The target is a thioredoxin family protein from Nocardioides humi, possibly a single domain of the full protein. Its binding site spans helices, adjoining loops and strand residues, and mixes nonpolar side chains with several arginines.

Target sequence: MSRGVRSATDRDFADLVLGAATPVLVCFHRGAPAADELDVLARDLPWLTCVRIDMDRWPRTAASYRVTEAPTLVLFQRGAPVLTLAAGQQPTLVRRTVEALAPRP

Starting binder, a nanobody (VHH): QVQLQESGGGLVQAGGSLRLSCAASGSISSTDVMTWYRQAPGKQREWVATMFSDGEIYYASSVEGRFTLSRDNAKNTVYLQMNSLKPEDTAVYYCNLYKDGKNYWGQGTQVTVSS

Backbone model:
């Protein structure tokens, strides 16, 4: 049940993230996404749904969750944001933190 | 600190209606996100509807057209109007408020729809 990284808009964010049965890691980005790291996480952690959203193009969602910087990662569980990781975090710290909060089922 | 109190649940026949309320202890501002979830016994929690900070509202496909989310800012209360209820709508309904970077949950209200 693995999925690649999905691109969301303000219109479909609720269905893709809030309606998801599994934990969702969302990358808020500007311009060209820094999704290479997100692609690796999506491949390696198949129980985790990974989503990106361009916050310049789709600003309502970022505003609703008070995301002001890009890139920002937000982990959602059961529809609630449970962790925010700002830009510049090391990839291994990000992975360990996500695995701790969203472990394999 | 925000406290949420859900109300309006109960027993209703299929085809009937109920209105759930989620009252907040403080002001609900334009930057807040209000969400309803439901959980039936033995099942995973299911997203129902969300009002985003700009007032846009989204519904799960299973309830779209039957449920309506609304807000009364004067009462700091969000409502879920549930029409054309079906037995599969039977669940405990929970509201969630995302405010100032924090999540607040109510204790839930039981909705039971008899056939």
């Amino acid at each position: 049940m693995s999925r690649g990284v999905r691109s969301a808009t303000d219109r479909d964010f609720a269905d893709l993230v809030l309606g998801a049965a599994t934990p969702v890691l969302v990358c808020f980005h500007r311009g060209a996404p820094a999704a290479d790291e997100l692609d690796v996480l999506a491949r390696d952690l198949p129980w985790l749904t990974c989503v990106r959203i361009d916050m310049d193009r789709w600003p309502r969602t970022a505003a609703s969750y008070r995301v002001t910087e890009a890139p920002t990662l937000v982990l959602f569980q059961r529809g609630a944001p449970v962790l925010t990781l700002a830009a510049g975090q090391q990839p291994t710290l990000v992975r360990r933190t996500v695995e701790a909060l969203a472990p394999r089922p | 600190q925000v406290q949420l109190q859900e109300s309006g649940g109960g027993l209703v026949q299929a085809g009937g209606s109920l209105r759930l309320s989620c009252a907040a202890s403080g002001s609900i501002s334009s930057t807040d996100v209000m969400t309803w979830y439901r959980q039936a016994p033995g099942k995973q929690r299911e997203w129902v509807a969300t009002m985003f900070s700009d007032g846009e509202i989204y519904y799960a496909s299973s309830v779209e057209g039957r449920f309506t989310l609304s807000r009364d800012n004067a009462k700091n209360t969000v409502y879920l109007q549930m029409n054309s209820l079906k037995p599969e709508d039977t669940a405990v309904y929970y509201c969630n408020l995302y405010k100032d970077g924090k999540n607040y949950w109510g204790q839930g209200t039981q909705v039971t729809v008899s056939s």

Residues are numbered sequentially along each chain, not by an antibody scheme. Every structure and outcome here reflects a computed prediction of the interface rather than a laboratory measurement. Each variant is compared with the parent sequence, the best design up to that point.

The first substitution is phenylalanine 52 to glutamine, in the binder's CDR2 loop. Phe52 rests against target Phe13, Ala14, Leu18, Arg60 and Tyr65. Predicted binding is essentially unchanged, and the parent sequence is kept. Gln52 touches and hydrogen-bonds to target Ser64, which may compensate for the lost packing.

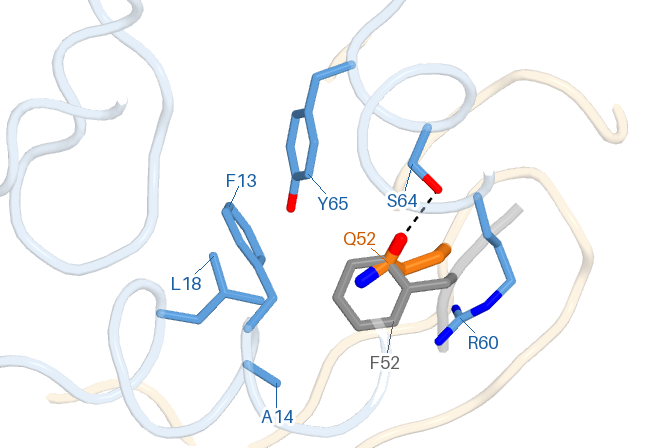
Phenylalanine 52 (gray) to glutamine (orange), with target Phe13, Ala14, Leu18, Arg60, Ser64 and Tyr65 in blue. Here and below, any dashes link polar atoms that lie close in one sampled model; the text goes by what most predictions agree on, which may be fewer bonds.

Also in CDR2, glutamate 56 to arginine replaces a side chain that only grazes target Arg60. The predicted gain is large, and this variant becomes the parent sequence. Arg56 hydrogen-bonds to the backbone of target Asp10 and lies against Arg60. These contacts apparently outweigh the closeness of two positive charges, the loss of binder Tyr58's hydrogen bond to Arg60, and the loss of Phe52's packing with target Phe13 and Ala14.

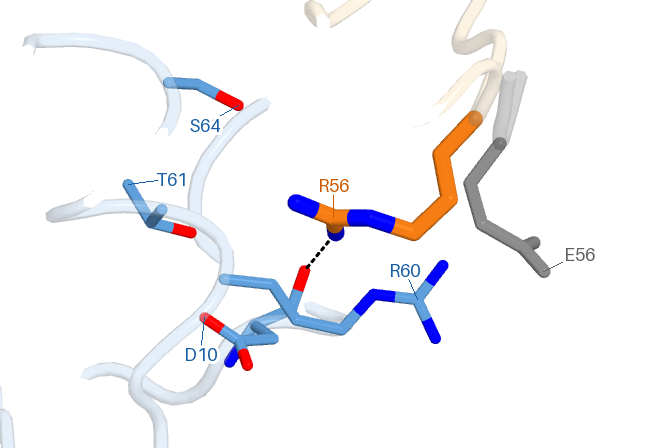
Glutamate 56 to arginine, with target Asp10, Arg60, Thr61 and Ser64.

Aspartate 54 to asparagine alters a CDR2 residue that touches target Arg60 and forms a salt bridge with it. The variant ranks far lower, and no reliable complex is predicted. Since the amide keeps nearly the same shape, the missing negative charge is the likely cause.

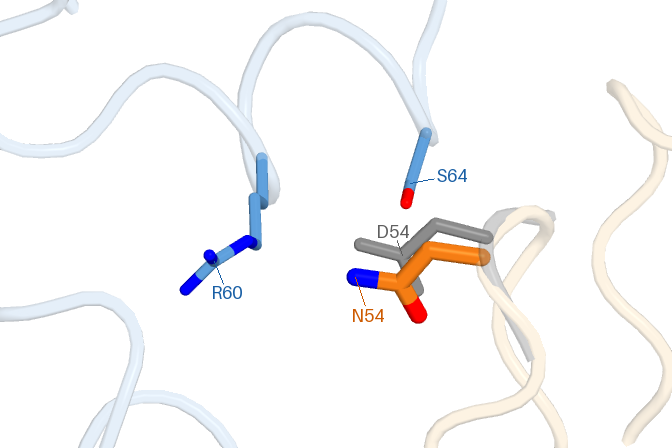
Aspartate 54 to asparagine, beside target Arg60 and Ser64.

Phenylalanine 52 to isoleucine exchanges a ring that now contacts target Ser64 and Tyr65 for a branched aliphatic group. Predicted binding is greatly reduced. The binder cannot be placed with confidence; perhaps the branched shape fits this surface poorly.

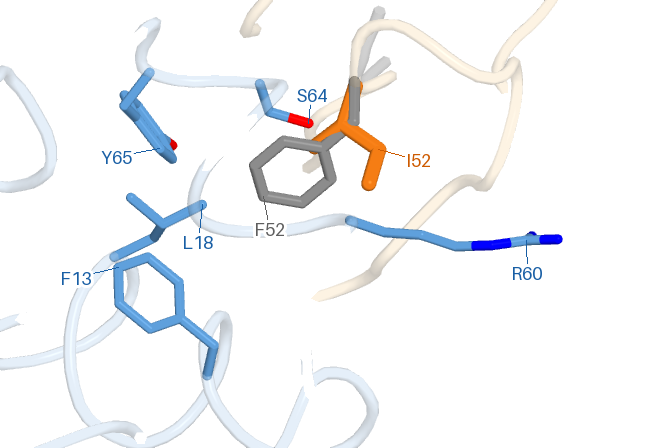
Phenylalanine 52 to isoleucine, with target Phe13, Leu18, Arg60, Ser64 and Tyr65.

Phenylalanine 52 to leucine replaces the same ring at target Ser64 and Tyr65, with the branch one carbon farther out. This variant also ranks far lower and has no dependable bound structure. Hydrophobicity alone seems insufficient here.

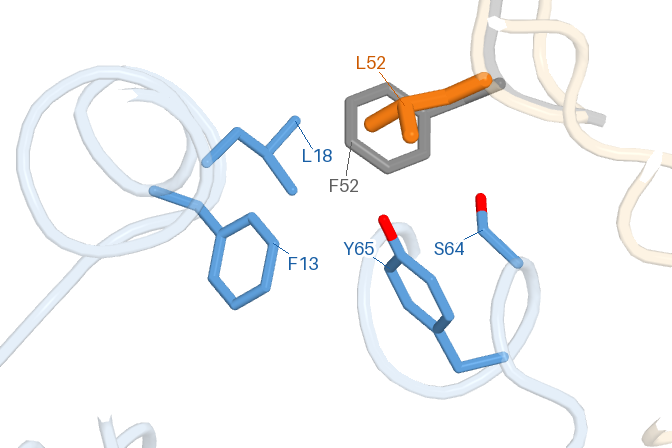
Phenylalanine 52 to leucine, near target Phe13, Leu18, Ser64 and Tyr65.

Serine 53 to tyrosine enlarges a CDR2 residue that touches and hydrogen-bonds to target Ser64. The variant is predicted to bind worse. Tyr53 lies against target Ala63 and Ser64 but lacks the hydrogen bond, suggesting that this bond is worth more than the added surface.

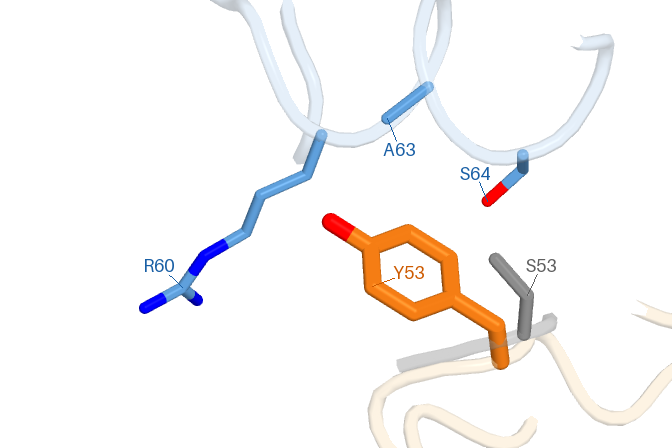
Serine 53 to tyrosine, with target Arg60, Ala63 and Ser64.

Tyrosine 59 to tryptophan changes a CDR2 residue in marginal contact with target Asp15. The result is a predicted loss. Trp59 makes no consistent target contact, and framework Gln44 loses its packing against target Arg78, so the larger ring may act indirectly by shifting the binder.

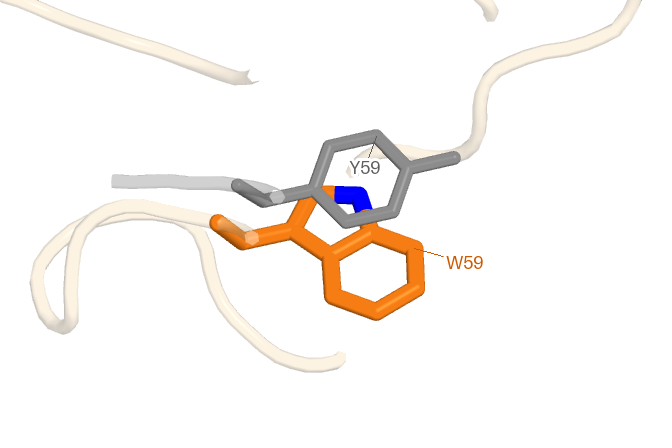
Tyrosine 59 to tryptophan, with no target residue near enough to show.

Aspartate 54 to glutamate lengthens the salt-bridge partner of target Arg60 by one methylene group. The variant ranks lower. Glu54 still touches Arg60 but trades the salt bridge for a hydrogen bond to target Ser64. At target Arg78, binder Arg45 gains a hydrogen bond to the backbone while Gln44 loses contact. The placement of the negative charge evidently matters as well as its presence.

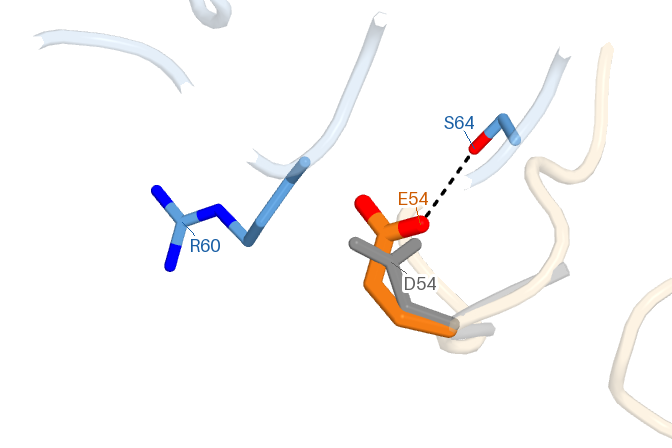
Aspartate 54 to glutamate, beside target Arg60 and Ser64.

In CDR3, asparagine 103 to arginine replaces a residue hydrogen-bonded to the backbone of target Pro81. A large predicted loss follows, leaving the binder's position uncertain. A long, positive side chain may be unable to reproduce the short amide's bond on this arginine-rich surface.

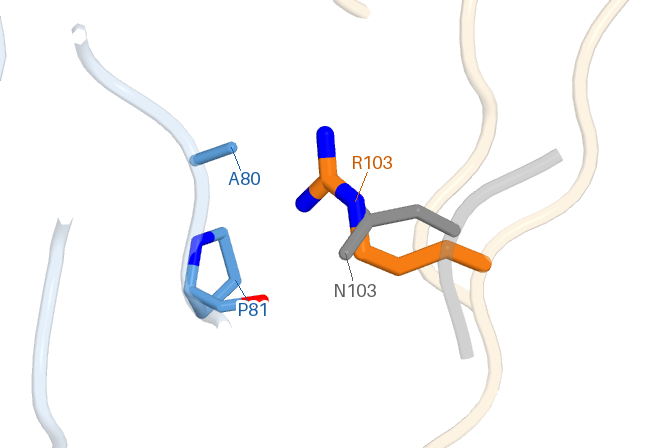
Asparagine 103 to arginine, near target Ala80 and Pro81.

Tyrosine 98 to phenylalanine removes the hydroxyl from a CDR3 ring that sits against target Tyr65 and Pro81. Predicted binding is reduced. Phe98 keeps both partners, so the contacts do not explain the hydroxyl's apparent value.

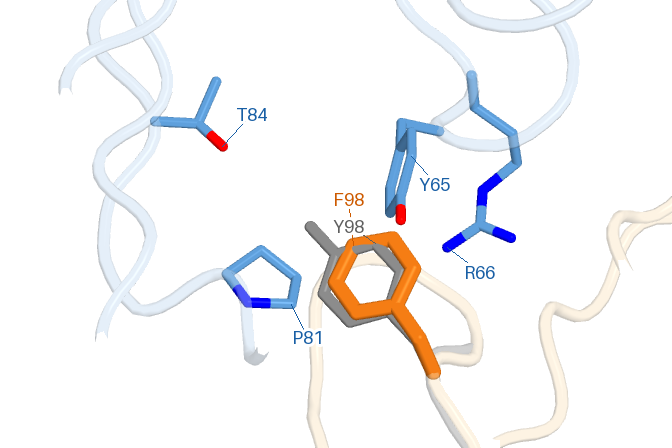
Tyrosine 98 to phenylalanine, with target Tyr65, Arg66, Pro81 and Thr84.

Aspartate 54 to arginine reverses the charge paired with target Arg60. The variant is predicted to bind much worse, and no credible complex emerges. Repulsion probably takes the place of the salt bridge.

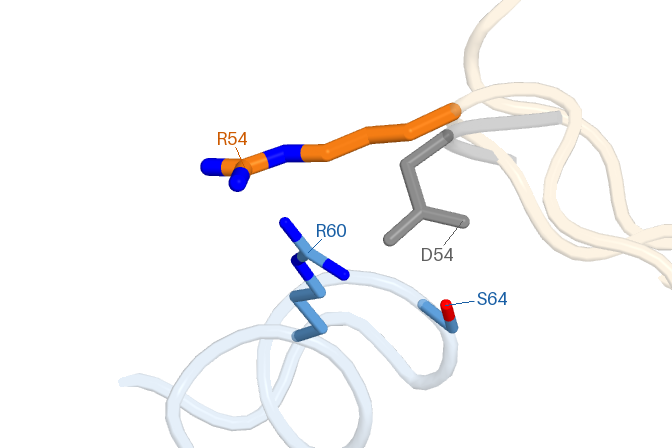
Aspartate 54 to arginine, beside target Arg60 and Ser64.

Phenylalanine 52 to valine puts a small branched group where the ring meets target Ser64 and Tyr65. The predicted loss is large, with no reliable placement of the binder. All three branched aliphatic residues thus fare poorly, perhaps because of their shape. Unbranched glutamine is tolerated, although only tested in the starting sequence, so a ring cannot be called essential.

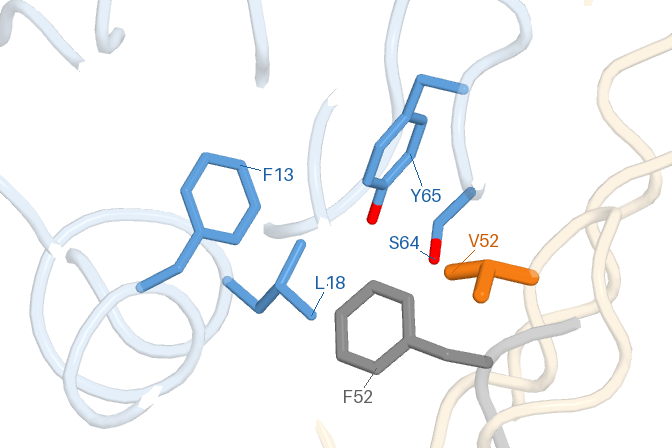
Phenylalanine 52 to valine, near target Phe13, Leu18, Ser64 and Tyr65.

Aspartate 54 to tyrosine swaps the carboxylate bridging to target Arg60 for a neutral aromatic group. The variant ranks far lower. Its bound structure is uncertain, but the outcome again suggests a need for a short acidic residue.

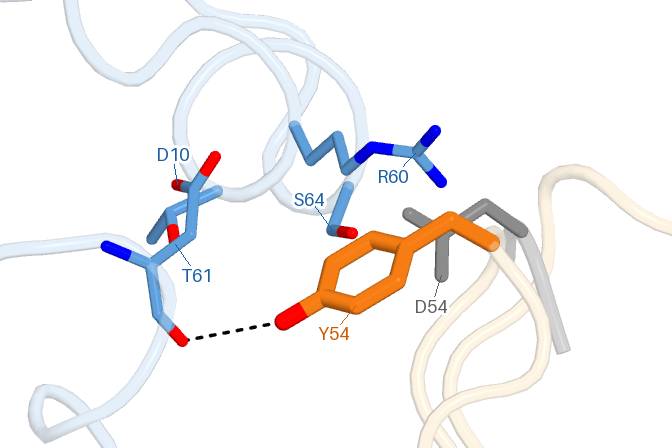
Aspartate 54 to tyrosine, with target Asp10, Arg60, Thr61 and Ser64.

Arginine 56 to leucine places a nonpolar group where the parent sequence touches target Arg60 and bonds to the Asp10 backbone. Predicted binding falls sharply, and the complex is no longer modelled with confidence. Leucine's side chain cannot donate a hydrogen bond, which supports the inference that arginine contributes more than the removal of glutamate's charge.

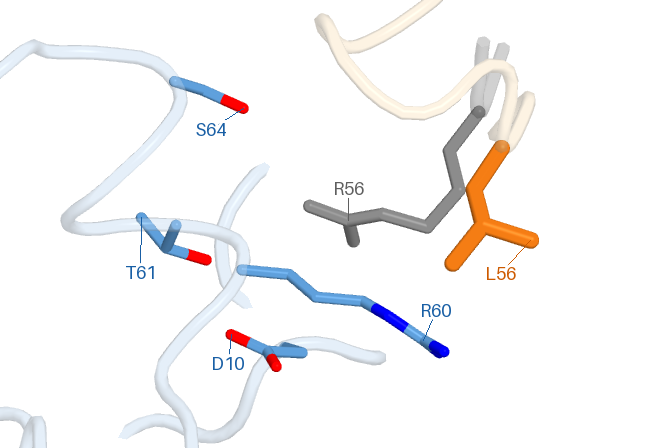
Arginine 56 to leucine, with target Asp10, Arg60, Thr61 and Ser64.

Tyrosine 58 to histidine changes a CDR2 ring that now touches target Ala14 and hydrogen-bonds to the Asp10 backbone. The variant ranks far higher and becomes the parent sequence. His58 gives up that bond and rests against target Arg11 and Ala14. Elsewhere, binder Phe52 regains Ala14, Arg45 bonds to the backbone of target Arg78, and Trp105 meets target Ala80. The smaller ring may let the whole binder settle more closely.

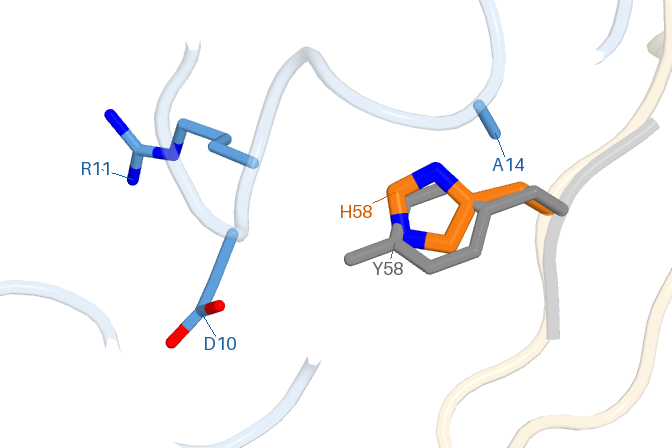
Tyrosine 58 to histidine, near target Asp10, Arg11 and Ala14.

In CDR1, valine 33 to proline alters a residue lying against target Ser64. Predicted binding is improved, and the substitution is carried forward. Pro33 keeps that contact, and binder Thr31 gains a backbone hydrogen bond to target Arg66. However, binder Thr50 loses contact with target Leu18, and binder Asp100 loses its salt bridge to Arg66. Proline's restricted backbone may hold the loop in a favorable shape.

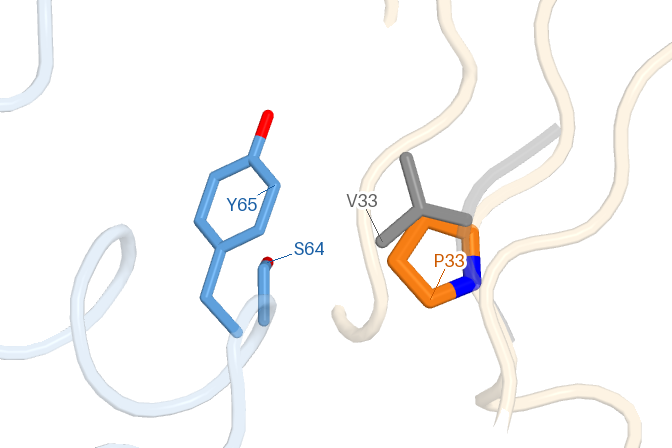
Valine 33 to proline, beside target Ser64 and Tyr65.

Glycine 55 to glutamate adds a side chain at a CDR2 position with no persistent target contact. The variant is predicted to bind worse. Glu55 also finds no steady partner, so the contacts offer no explanation, though the loop may rely on backbone angles that glycine adopts easily.

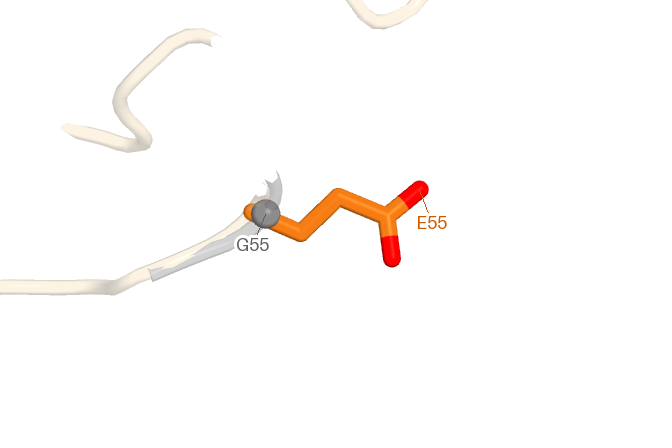
Glycine 55 to glutamate, with no target residue close enough to appear.

The best design combines valine 33 to proline, glutamate 56 to arginine and tyrosine 58 to histidine. It ranks far higher than the starting nanobody, and its interface is predicted with confidence.

Final sequence: QVQLQESGGGLVQAGGSLRLSCAASGSISSTDPMTWYRQAPGKQREWVATMFSDGRIHYASSVEGRFTLSRDNAKNTVYLQMNSLKPEDTAVYYCNLYKDGKNYWGQGTQVTVSS

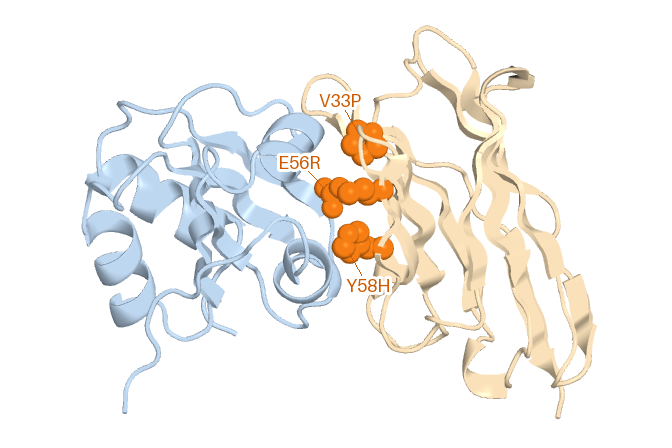
The final complex, with the target in pale blue, the binder in pale orange and the substituted side chains as orange spheres.

Against this target, the predictions favor a closely fitted CDR2. Position 54 wants a short acid to pair with target Arg60, while position 56 prefers an arginine that reaches the target's Asp10 backbone. A compact histidine at 58 suits target Arg11 and Ala14, a small hydrogen-bonding serine at 53 suits target Ser64, and Phe52 covers target Ala14, Leu18, Ser64 and Tyr65. In the other loops, the predictions favor proline at 33, tyrosine with its hydroxyl at 98, and asparagine at 103. Binder Thr31 and Asp32 hold target Arg66, and framework Tyr37, Gln44, Arg45, Trp47 and Trp105 extend the modelled interface, although no variant tests these positions.

The predictions disfavor branched aliphatic residues at 52, a bulky ring at 53, a neutral, positive or longer side chain at 54, leucine at 56 and arginine at 103. They also favor keeping Gly55 and Tyr59, even though these residues make little or no contact with the target.